Student: The target is a DUF2622 domain-containing protein from Salmonella enterica: MAKYIVRVELHGADDPEPYEVLHKFMLKYGFLKSLPVDGGDYPLPTAEYYIEHDSFDEISFYAHSSASVATAGIRMGFEILFSELKSVTLETTPPSPPQTIRC

The starting binder is a nanobody, numbered sequentially along its chain: QVQLVESGGGLVQAGGSLRLSCAASGSPKRIMDMGWYRQAPGKQREVVATSLPRGLTYYADSVKGRFTISRDNDKNTVDLQMNNLKPEDTADYYCRAMVRRSGKQYYDYWGQGTQVTVSS

Co-folded model of the target and the binder:
């Protein structure tokens, strides 16, 4: 099972609604807004998601479907970046300390 | 080439029910998402409900519990059962299908729309 960080950017209006729809769909497909580690979850930077999955083709579709559903009615563009992880360290401004995610 | 035809719209009193139907022609094997959007006068088109692969469904919060989406992959149809209709459900309703072409190419197809009017 491979691990991914997925960043989604929706172009166009400053209205928060398209991102709210995106978030609901990403969650429906099993994406997380945080990195799960022992002792808790660490929030990801804005517009980034985490998933573990056996098929890149499926997660690529899931992210595309989510962004497409969120933007299709208003004809906004979007971009999606997929990063497959070997290891990851998340650093945030206080109060979360930096931590390496154990895979 | 995919064509979508909606039916079932009309005028109904608040608290009533309607069933919308959408049929896709052109026999595409790779219809991924199939669902319903709506647009009220002066507003942007918004998602109402979508049937996703592997039997997953999505509903906008404003319709959850009142609307039910169903899909027949053999007939390439998607239906929307709308119960307990409210005046705020008044809109043009559009069927959308997202079709996967070769590789990671995805195309949106839209129907012409069907009007739903809910009177007080």
């Amino acid at each position: 099972m491979a691990k991914y960080i997925v960043r989604v950017e929706l172009h166009g209006a400053d209205d928060p609604e398209p991102y709210e729809v995106l978030h609901k769909f990403m969650l429906k497909y099993g994406f997380l807004k945080s990195l799960p580690v022992d002792g808790g979850d660490y929030p990801l930077p804005t517009a980034e998601y985490y998933i573990e999955h056996d098929s890149f083709d499926e997660i690529s579709f899931y992210a595309h479907s989510s962004a497409s559903v969120a933007t299709a009615g208003i004809r906004m563009g979007f971009e999606i970046l997929f990063s497959e992880l070997k290891s990851v360290t998340l650093e945030t401004t206080p109060p979360s300390p930096p931590q390496t995610i154990r895979c | 080439q995919v064509q979508l035809v909606e039916s079932g719209g009309g005028l109904v009193q608040a608290g009533g029910s309607l069933r919308l139907s959408c049929a896709a022609s052109g026999s595409p094997k790779r219809i991924m998402d199939m669902g319903w959007y709506r647009q009220a006068p002066g507003k942007q088109r918004e998602v109402v409900a979508t049937s996703l692969p592997r039997g997953l469904t999505y509903y906008a919060d404003s319709v959850k519990g009142r609307f039910t989406i169903s899909r027949d992959n053999d007939k390439n149809t998607v239906d929307l059962q709308m119960n307990n209709l409210k005046p705020e459900d008044t809109a043009d309703y559009y069927c959308r299908a997202m079709v996967r072409r070769s590789g990671k190419q995805y195309y949106d197809y839209w129907g012409q729309g069907t009007q739903v009017t809910v009177s007080s």

Tutor: Every structure and every verdict on binding here is computed rather than measured.

Student: The first candidate makes Tyr58Asn and Lys104Gly in the binder. Tyr58, in CDR2, rests on target Lys24 and Phe25; Lys104, in CDR3, only grazes the target. Would this be a predicted gain or loss for binding?

Tutor: A loss, so the starting design stays the template. The pose shifts, Asn58 meets target Phe25 and Val69, and binder Tyr37 loses its hydrogen bond to that valine's backbone. A small polar side chain may cover this greasy patch poorly, though either substitution could be responsible.

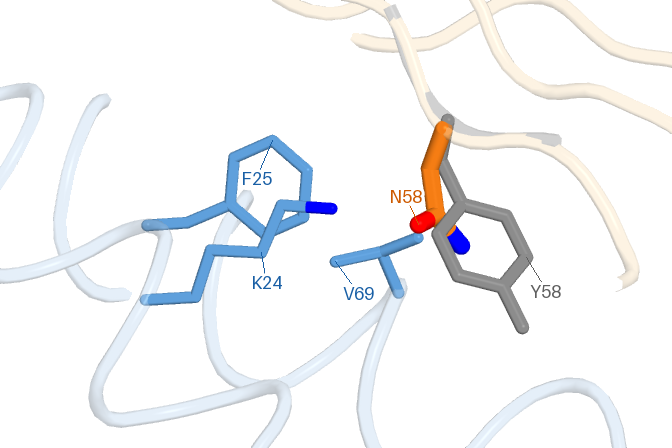
Tyr58Asn beside target Lys24, Phe25 and Val69, with the old binder laid onto the new pose, the old side chain gray, the new one orange and target residues blue. Dashes in these pictures mark polar contacts in a single prediction; the text counts only contacts that most of the models share.

Student: Categorise Met32Leu with Tyr58Glu: expected to enhance affinity, reduce it or leave it alone? Met32, in CDR1, lies against target Phe61.

Tutor: Affinity-reducing, by prediction. Leu32 keeps that contact and Glu58 forms salt bridges with target Lys24 and Lys28, but binder Val47 leaves target Val21. Exposed salt bridges may not repay lost hydrophobic packing.

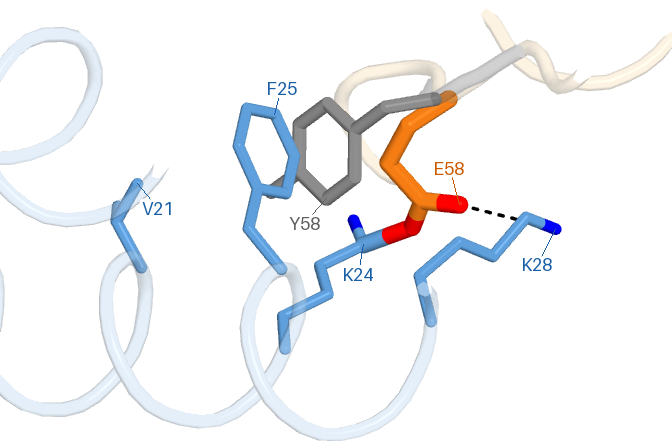
Tyr58Glu with target Val21, Lys24, Phe25 and Lys28.

Student: Is modelled binding worse or better with Leu52Met and Tyr58Ser? Leu52, in CDR2, touches target Phe25 and Tyr29.

Tutor: Neither; it is about unchanged, and the template stays. Ser58 touches only Phe25, while Met52 keeps the leucine's partners and adds target Lys28. The flexible methionine may offset the missing ring.

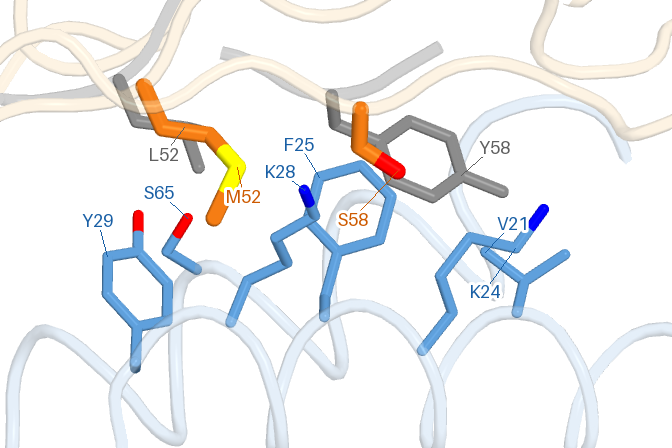
Leu52Met and Tyr58Ser near target Lys24, Phe25, Lys28 and Tyr29.

Student: Leu56 in CDR2 sits on target Tyr29, and Tyr106 in CDR3 on target Phe61 and His64. Would Leu56Glu with Tyr106Phe be a computed gain or loss?

Tutor: A large loss, with no reliable docking arrangement. Putting a charge against an aromatic ring seems costlier than removing a hydroxyl, but the two are not separated.

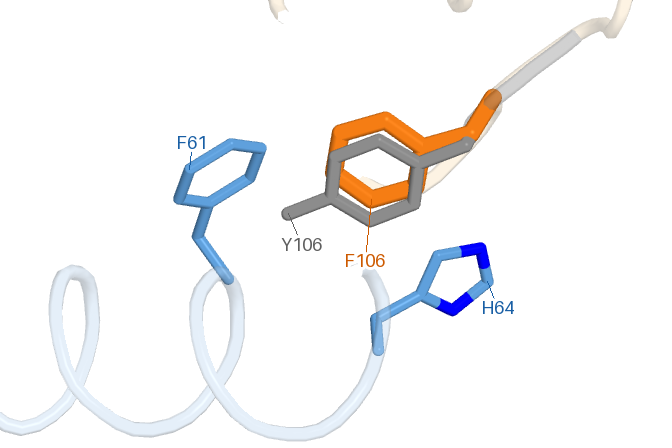
Tyr106Phe with target Phe61 and His64.

Student: How would you categorise Thr57Asp with Arg96Leu? Thr57, in CDR2, makes a backbone hydrogen bond to target Lys28. Arg96, at the base of CDR3, hydrogen-bonds to target Ser68 and touches Ala72.

Tutor: Strongly affinity-reducing in the prediction, and the binder cannot be placed with confidence. Leucine's side chain cannot make the bond to Ser68, which may contribute.

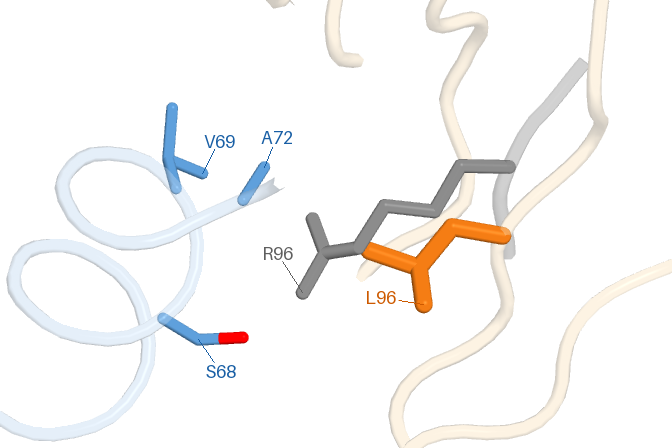
Arg96Leu with target Ser68, Val69 and Ala72.

Student: Is binding predicted to be worse or better with Asp33Gly and Thr50Ser? Asp33, in CDR1, hydrogen-bonds to target Ser65; Thr50, in CDR2, touches target Phe25.

Tutor: Far worse, with no trustworthy pose. Glycine removes the bonding side chain and serine drops a methyl group, probably leaving the middle of the interface underfilled.

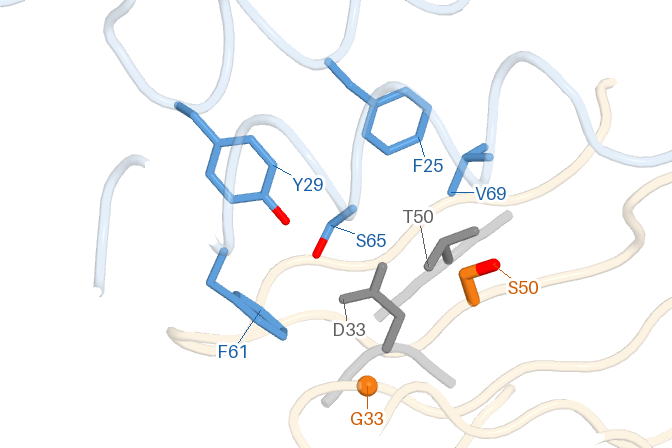
Asp33Gly and Thr50Ser near target Phe25, Ser65 and Val69.

Student: Would Thr57Tyr with Arg96Ile be a gain or a loss, at the positions bonded to target Lys28 and Ser68?

Tutor: A large predicted loss, and the placement is uncertain. Both candidates that swap Arg96 for a hydrophobic residue fare badly, but both also enlarge or charge position 57, so the cause is ambiguous.

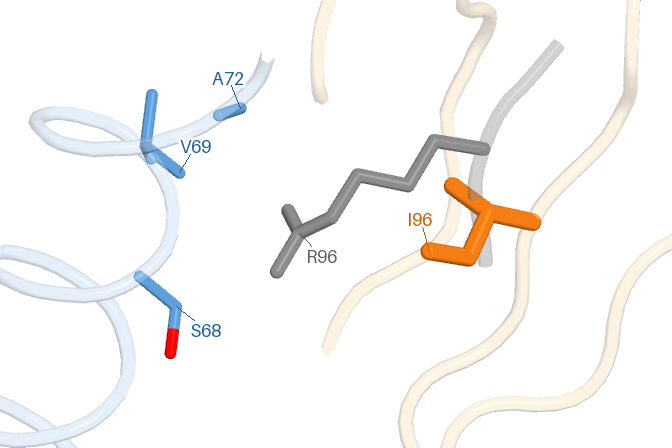
Arg96Ile with target Ser68, Val69 and Ala72.

Student: Categorise Asp33Thr with Leu52Tyr, which alter the contacts with target Ser65, Phe25 and Tyr29.

Tutor: Predicted to reduce affinity sharply, with no dependable pose. Threonine may be too short to bond as aspartate does, or tyrosine too bulky beside the target's rings.

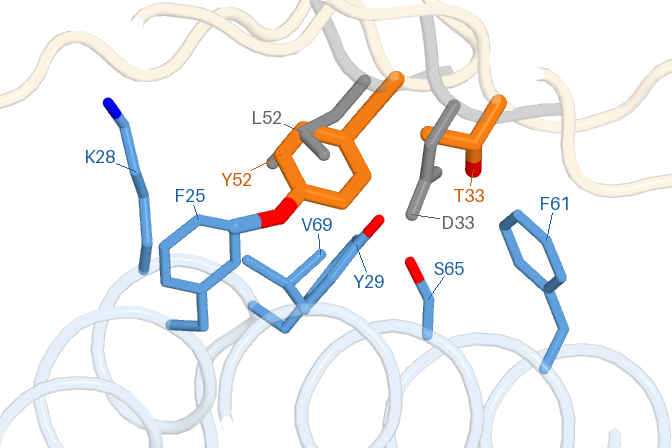
Leu52Tyr and Asp33Thr near target Phe25, Tyr29 and Ser65.

Student: Is computed binding worse or better with Met32Leu and Gly103Pro? Met32 touches target Phe61; Gly103, in CDR3, has no lasting contact.

Tutor: Better, and this becomes the template. The pose shifts, and Leu32 reaches target His64 and Ser65 as well as Phe61. Pro103 stays clear of the target but may stiffen its loop. Leu32 also appeared in a losing candidate, so its benefit, if any, seems to depend on context.

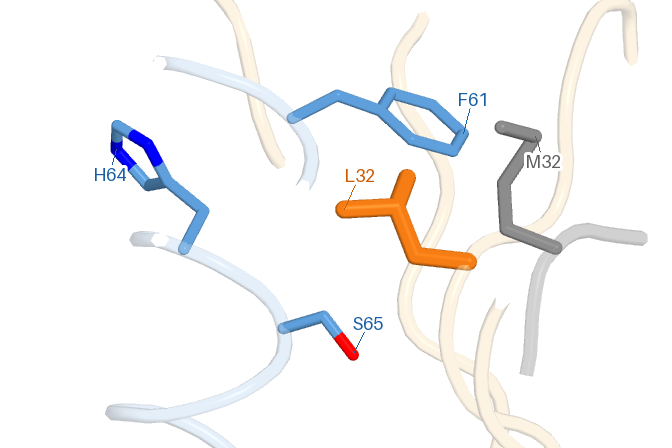
Met32Leu with target Phe61, His64 and Ser65.

Student: Binder Arg30, in CDR1, and Arg100, in CDR3, now lean on target Phe61, and Arg100 forms a salt bridge with target Asp57. Would Arg30Phe with Arg100Lys be a gain or a loss?

Tutor: A large loss in the model. The binder moves, and neither new residue holds a contact. Lysine keeps the charge but lacks arginine's flat guanidinium group, which may matter for bridging an acid while lying against a ring.

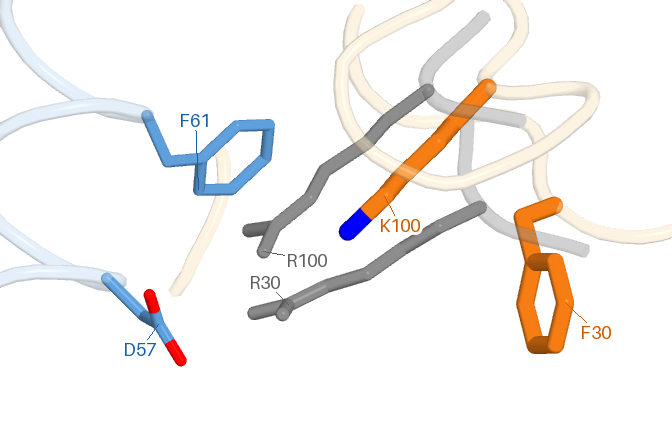
Arg30Phe and Arg100Lys with target Asp57 and Phe61.

Student: Categorise Leu52Ile with Pro53Arg. Leu52 now touches target Phe25 and Val69. Pro53 nestles among target Tyr29, Phe61, Tyr62 and Ser65, with a backbone hydrogen bond to Tyr29.

Tutor: Affinity-reducing, as modelled. Ile52 trades Val69 for Tyr29, and Arg53 keeps only Phe61. A long charged side chain probably fits this aromatic hollow less well than a compact ring.

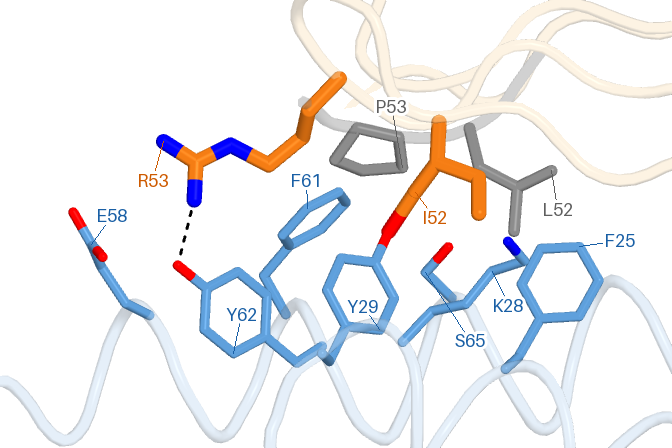
Pro53Arg and Leu52Ile near target Phe25, Tyr29, Phe61, Tyr62 and Ser65.

Student: Is binding worse or better with Pro28Asn and Asp33Asn? Pro28, in CDR1, has no stable contact; Asp33 now hydrogen-bonds to target Ser65 and Ser68.

Tutor: Predicted to be better, and both enter the template. Asn33 gives up Ser68 but bonds to both the side chain and backbone of Ser65. An amide can donate as well as accept hydrogen bonds, and is likely cheaper to bury than a charge. Asn28 makes no steady contact, though it could act indirectly.

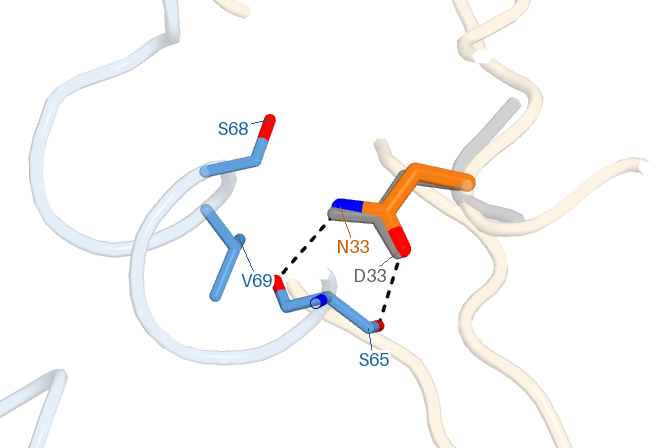
Asp33Asn with target Ser65, Ser68 and Val69.

Student: Would Thr57Ala with Lys104Gly be a gain or a loss? Thr57 now just brushes target Phe25, and Lys104 has no regular partner.

Tutor: A predicted gain, giving a new template. Neither position makes new contacts. Binder Arg100 gains a hydrogen bond to target Ser60 while binder Tyr106 loses one, so the contacts do not really explain the result.

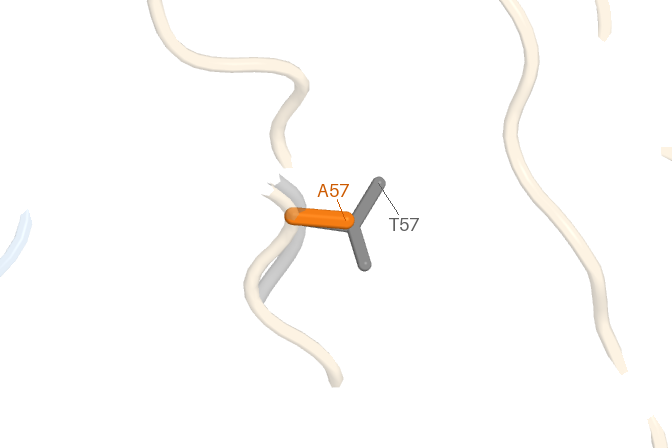
Thr57Ala, with no target residue close enough to be drawn.

Student: Categorise Arg54Trp with Tyr58Val. Arg54, in CDR2, lies along target Tyr29 and Tyr62, and Tyr58 now covers target Val21, Phe25 and Val69.

Tutor: Expected to reduce affinity greatly, with no convincing pose. Tryptophan may crowd the tyrosines, or valine may leave the hydrophobic patch uncovered. Serine at 58 was tolerated alongside Met52 in the earlier template, so a ring there is not always required.

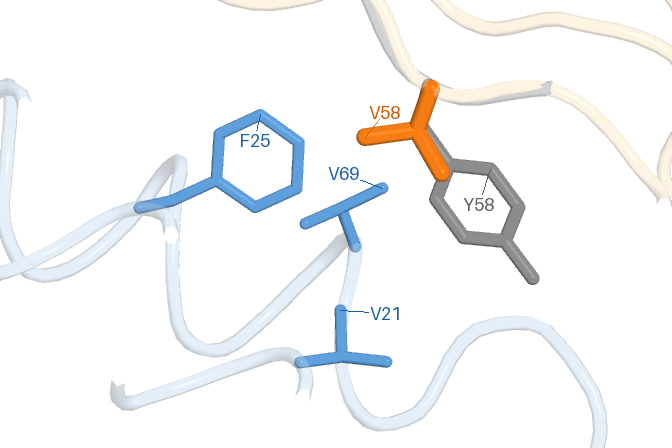
Tyr58Val with target Val21, Phe25 and Val69, the variant laid onto the earlier design's pose.

Student: Is modelled binding worse or better with Pro53Ser and Tyr106Asn? Pro53 fills the target's aromatic hollow, and Tyr106 rests on target His64.

Tutor: Worse. Ser53 hydrogen-bonds to target Tyr29 and Asn106 to His64, but proline's packing disappears. The added polar bonds apparently fail to make up for it.

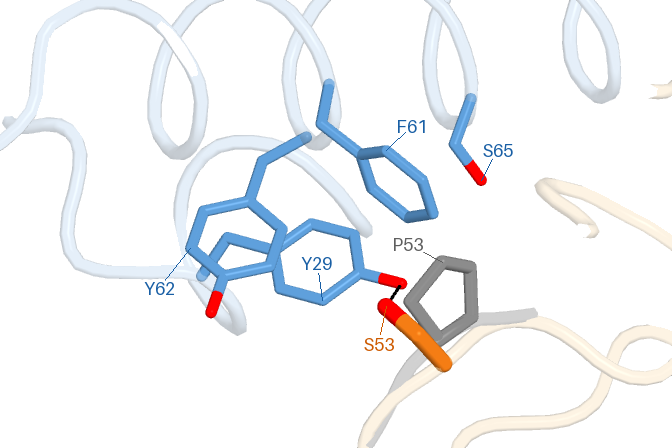
Pro53Ser with target Tyr29, Phe61, Tyr62 and Ser65.

Student: Leu56 now touches target Phe25, Lys28 and Tyr29, and Met98 in CDR3 touches target Ser68. Would Leu56Ile with Met98Phe be a gain or a loss?

Tutor: A computed loss. Ile56 keeps the same partners and Phe98 adds target His64, but binder Arg100 loses its hydrogen bonds to target Ser60 and the Asp57 backbone. The bulkier ring may nudge CDR3 aside.

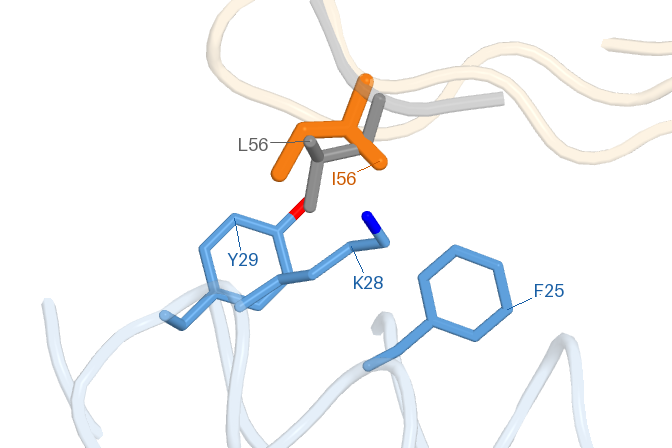
Leu56Ile with target Phe25, Lys28 and Tyr29.

Student: Categorise Leu56Phe with Ala57Leu. Leu56 has those same partners, and Ala57 scarcely reaches target Phe25.

Tutor: Affinity-reducing, in the prediction. The larger side chains find no new partners, binder Thr50 leaves target Val69, and Arg100 loses the same hydrogen bonds. The extra bulk may disturb how the binder sits.

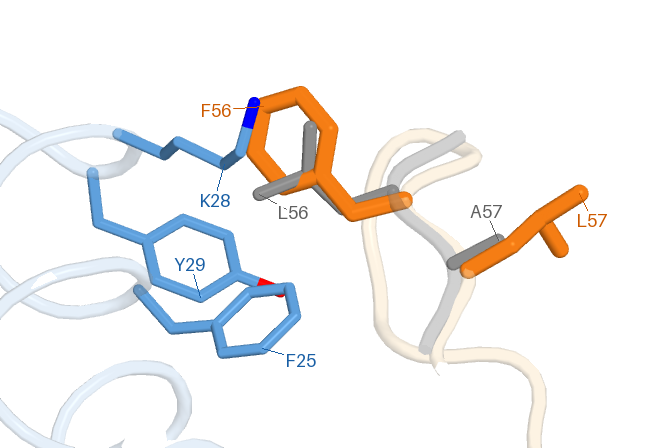
Leu56Phe and Ala57Leu near target Phe25, Lys28 and Tyr29.

Student: Is binding worse or better with Pro53Val and Leu56Phe, both of which replace residues touching target Tyr29?

Tutor: Predicted to be worse. Val53 makes backbone hydrogen bonds to target Tyr29 and Ser65 but no longer packs against Tyr29. Phe56 adds nothing, and Arg100's bonds slip again. Proline's shape may suit the hollow better, though Phe56 could equally be the cause.

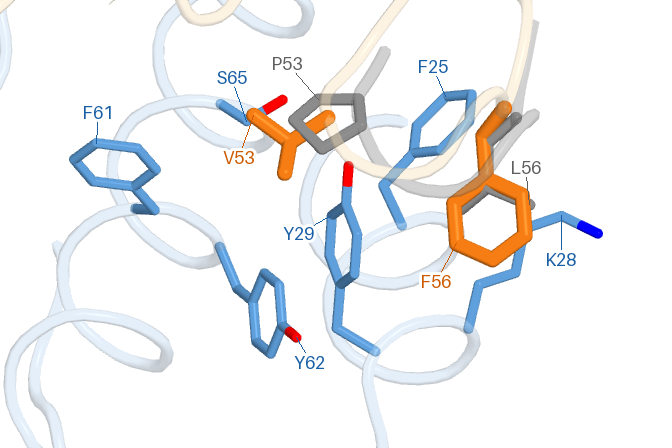
Pro53Val and Leu56Phe near target Phe25, Tyr29, Phe61, Tyr62 and Ser65.

Student: Which design comes out best overall?

Tutor: The current template, carrying Pro28Asn, Met32Leu, Asp33Asn, Thr57Ala, Gly103Pro and Lys104Gly. It is predicted to bind far better than the start, with a confidently modelled interface: QVQLVESGGGLVQAGGSLRLSCAASGSNKRILNMGWYRQAPGKQREVVATSLPRGLAYYADSVKGRFTISRDNDKNTVDLQMNNLKPEDTADYYCRAMVRRSPGQYYDYWGQGTQVTVSS

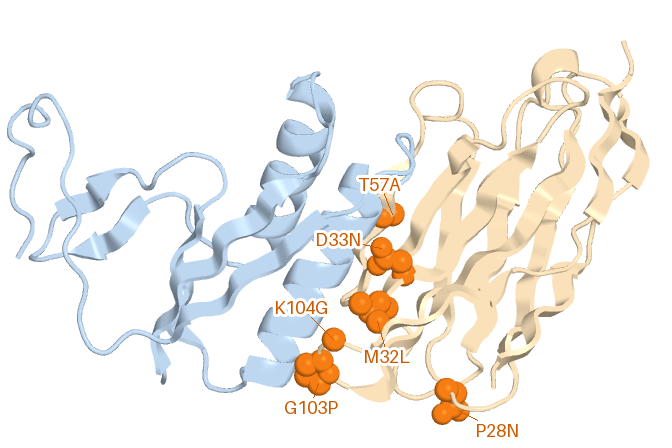
The final complex, with the target pale blue, the binder pale orange and side chains that differ from the start as orange spheres.

Student: What does this target want from a binder?

Tutor: The predictions favor close, mostly nonpolar packing on its helices. In CDR2, that means compact Pro53 among target Tyr29, Phe61 and Tyr62, with Arg54 alongside, leucines at 52 and 56 against target Phe25, and Thr50 and Tyr58 on target Val69. In CDR1, they favor Leu32 on target Phe61 and His64, and a neutral amide at 33 for target Ser65. In CDR3, they favor Arg100 bridging to target Asp57, Met98 on target Ser68 and Tyr106 on target His64.

They disfavor trading packing for polar contacts, shortening residue 33, adding bulk at 56, 57 or 98, and replacing Pro53, Arg96 or Arg100. Because the substitutions come in pairs, each single-position preference remains an inference.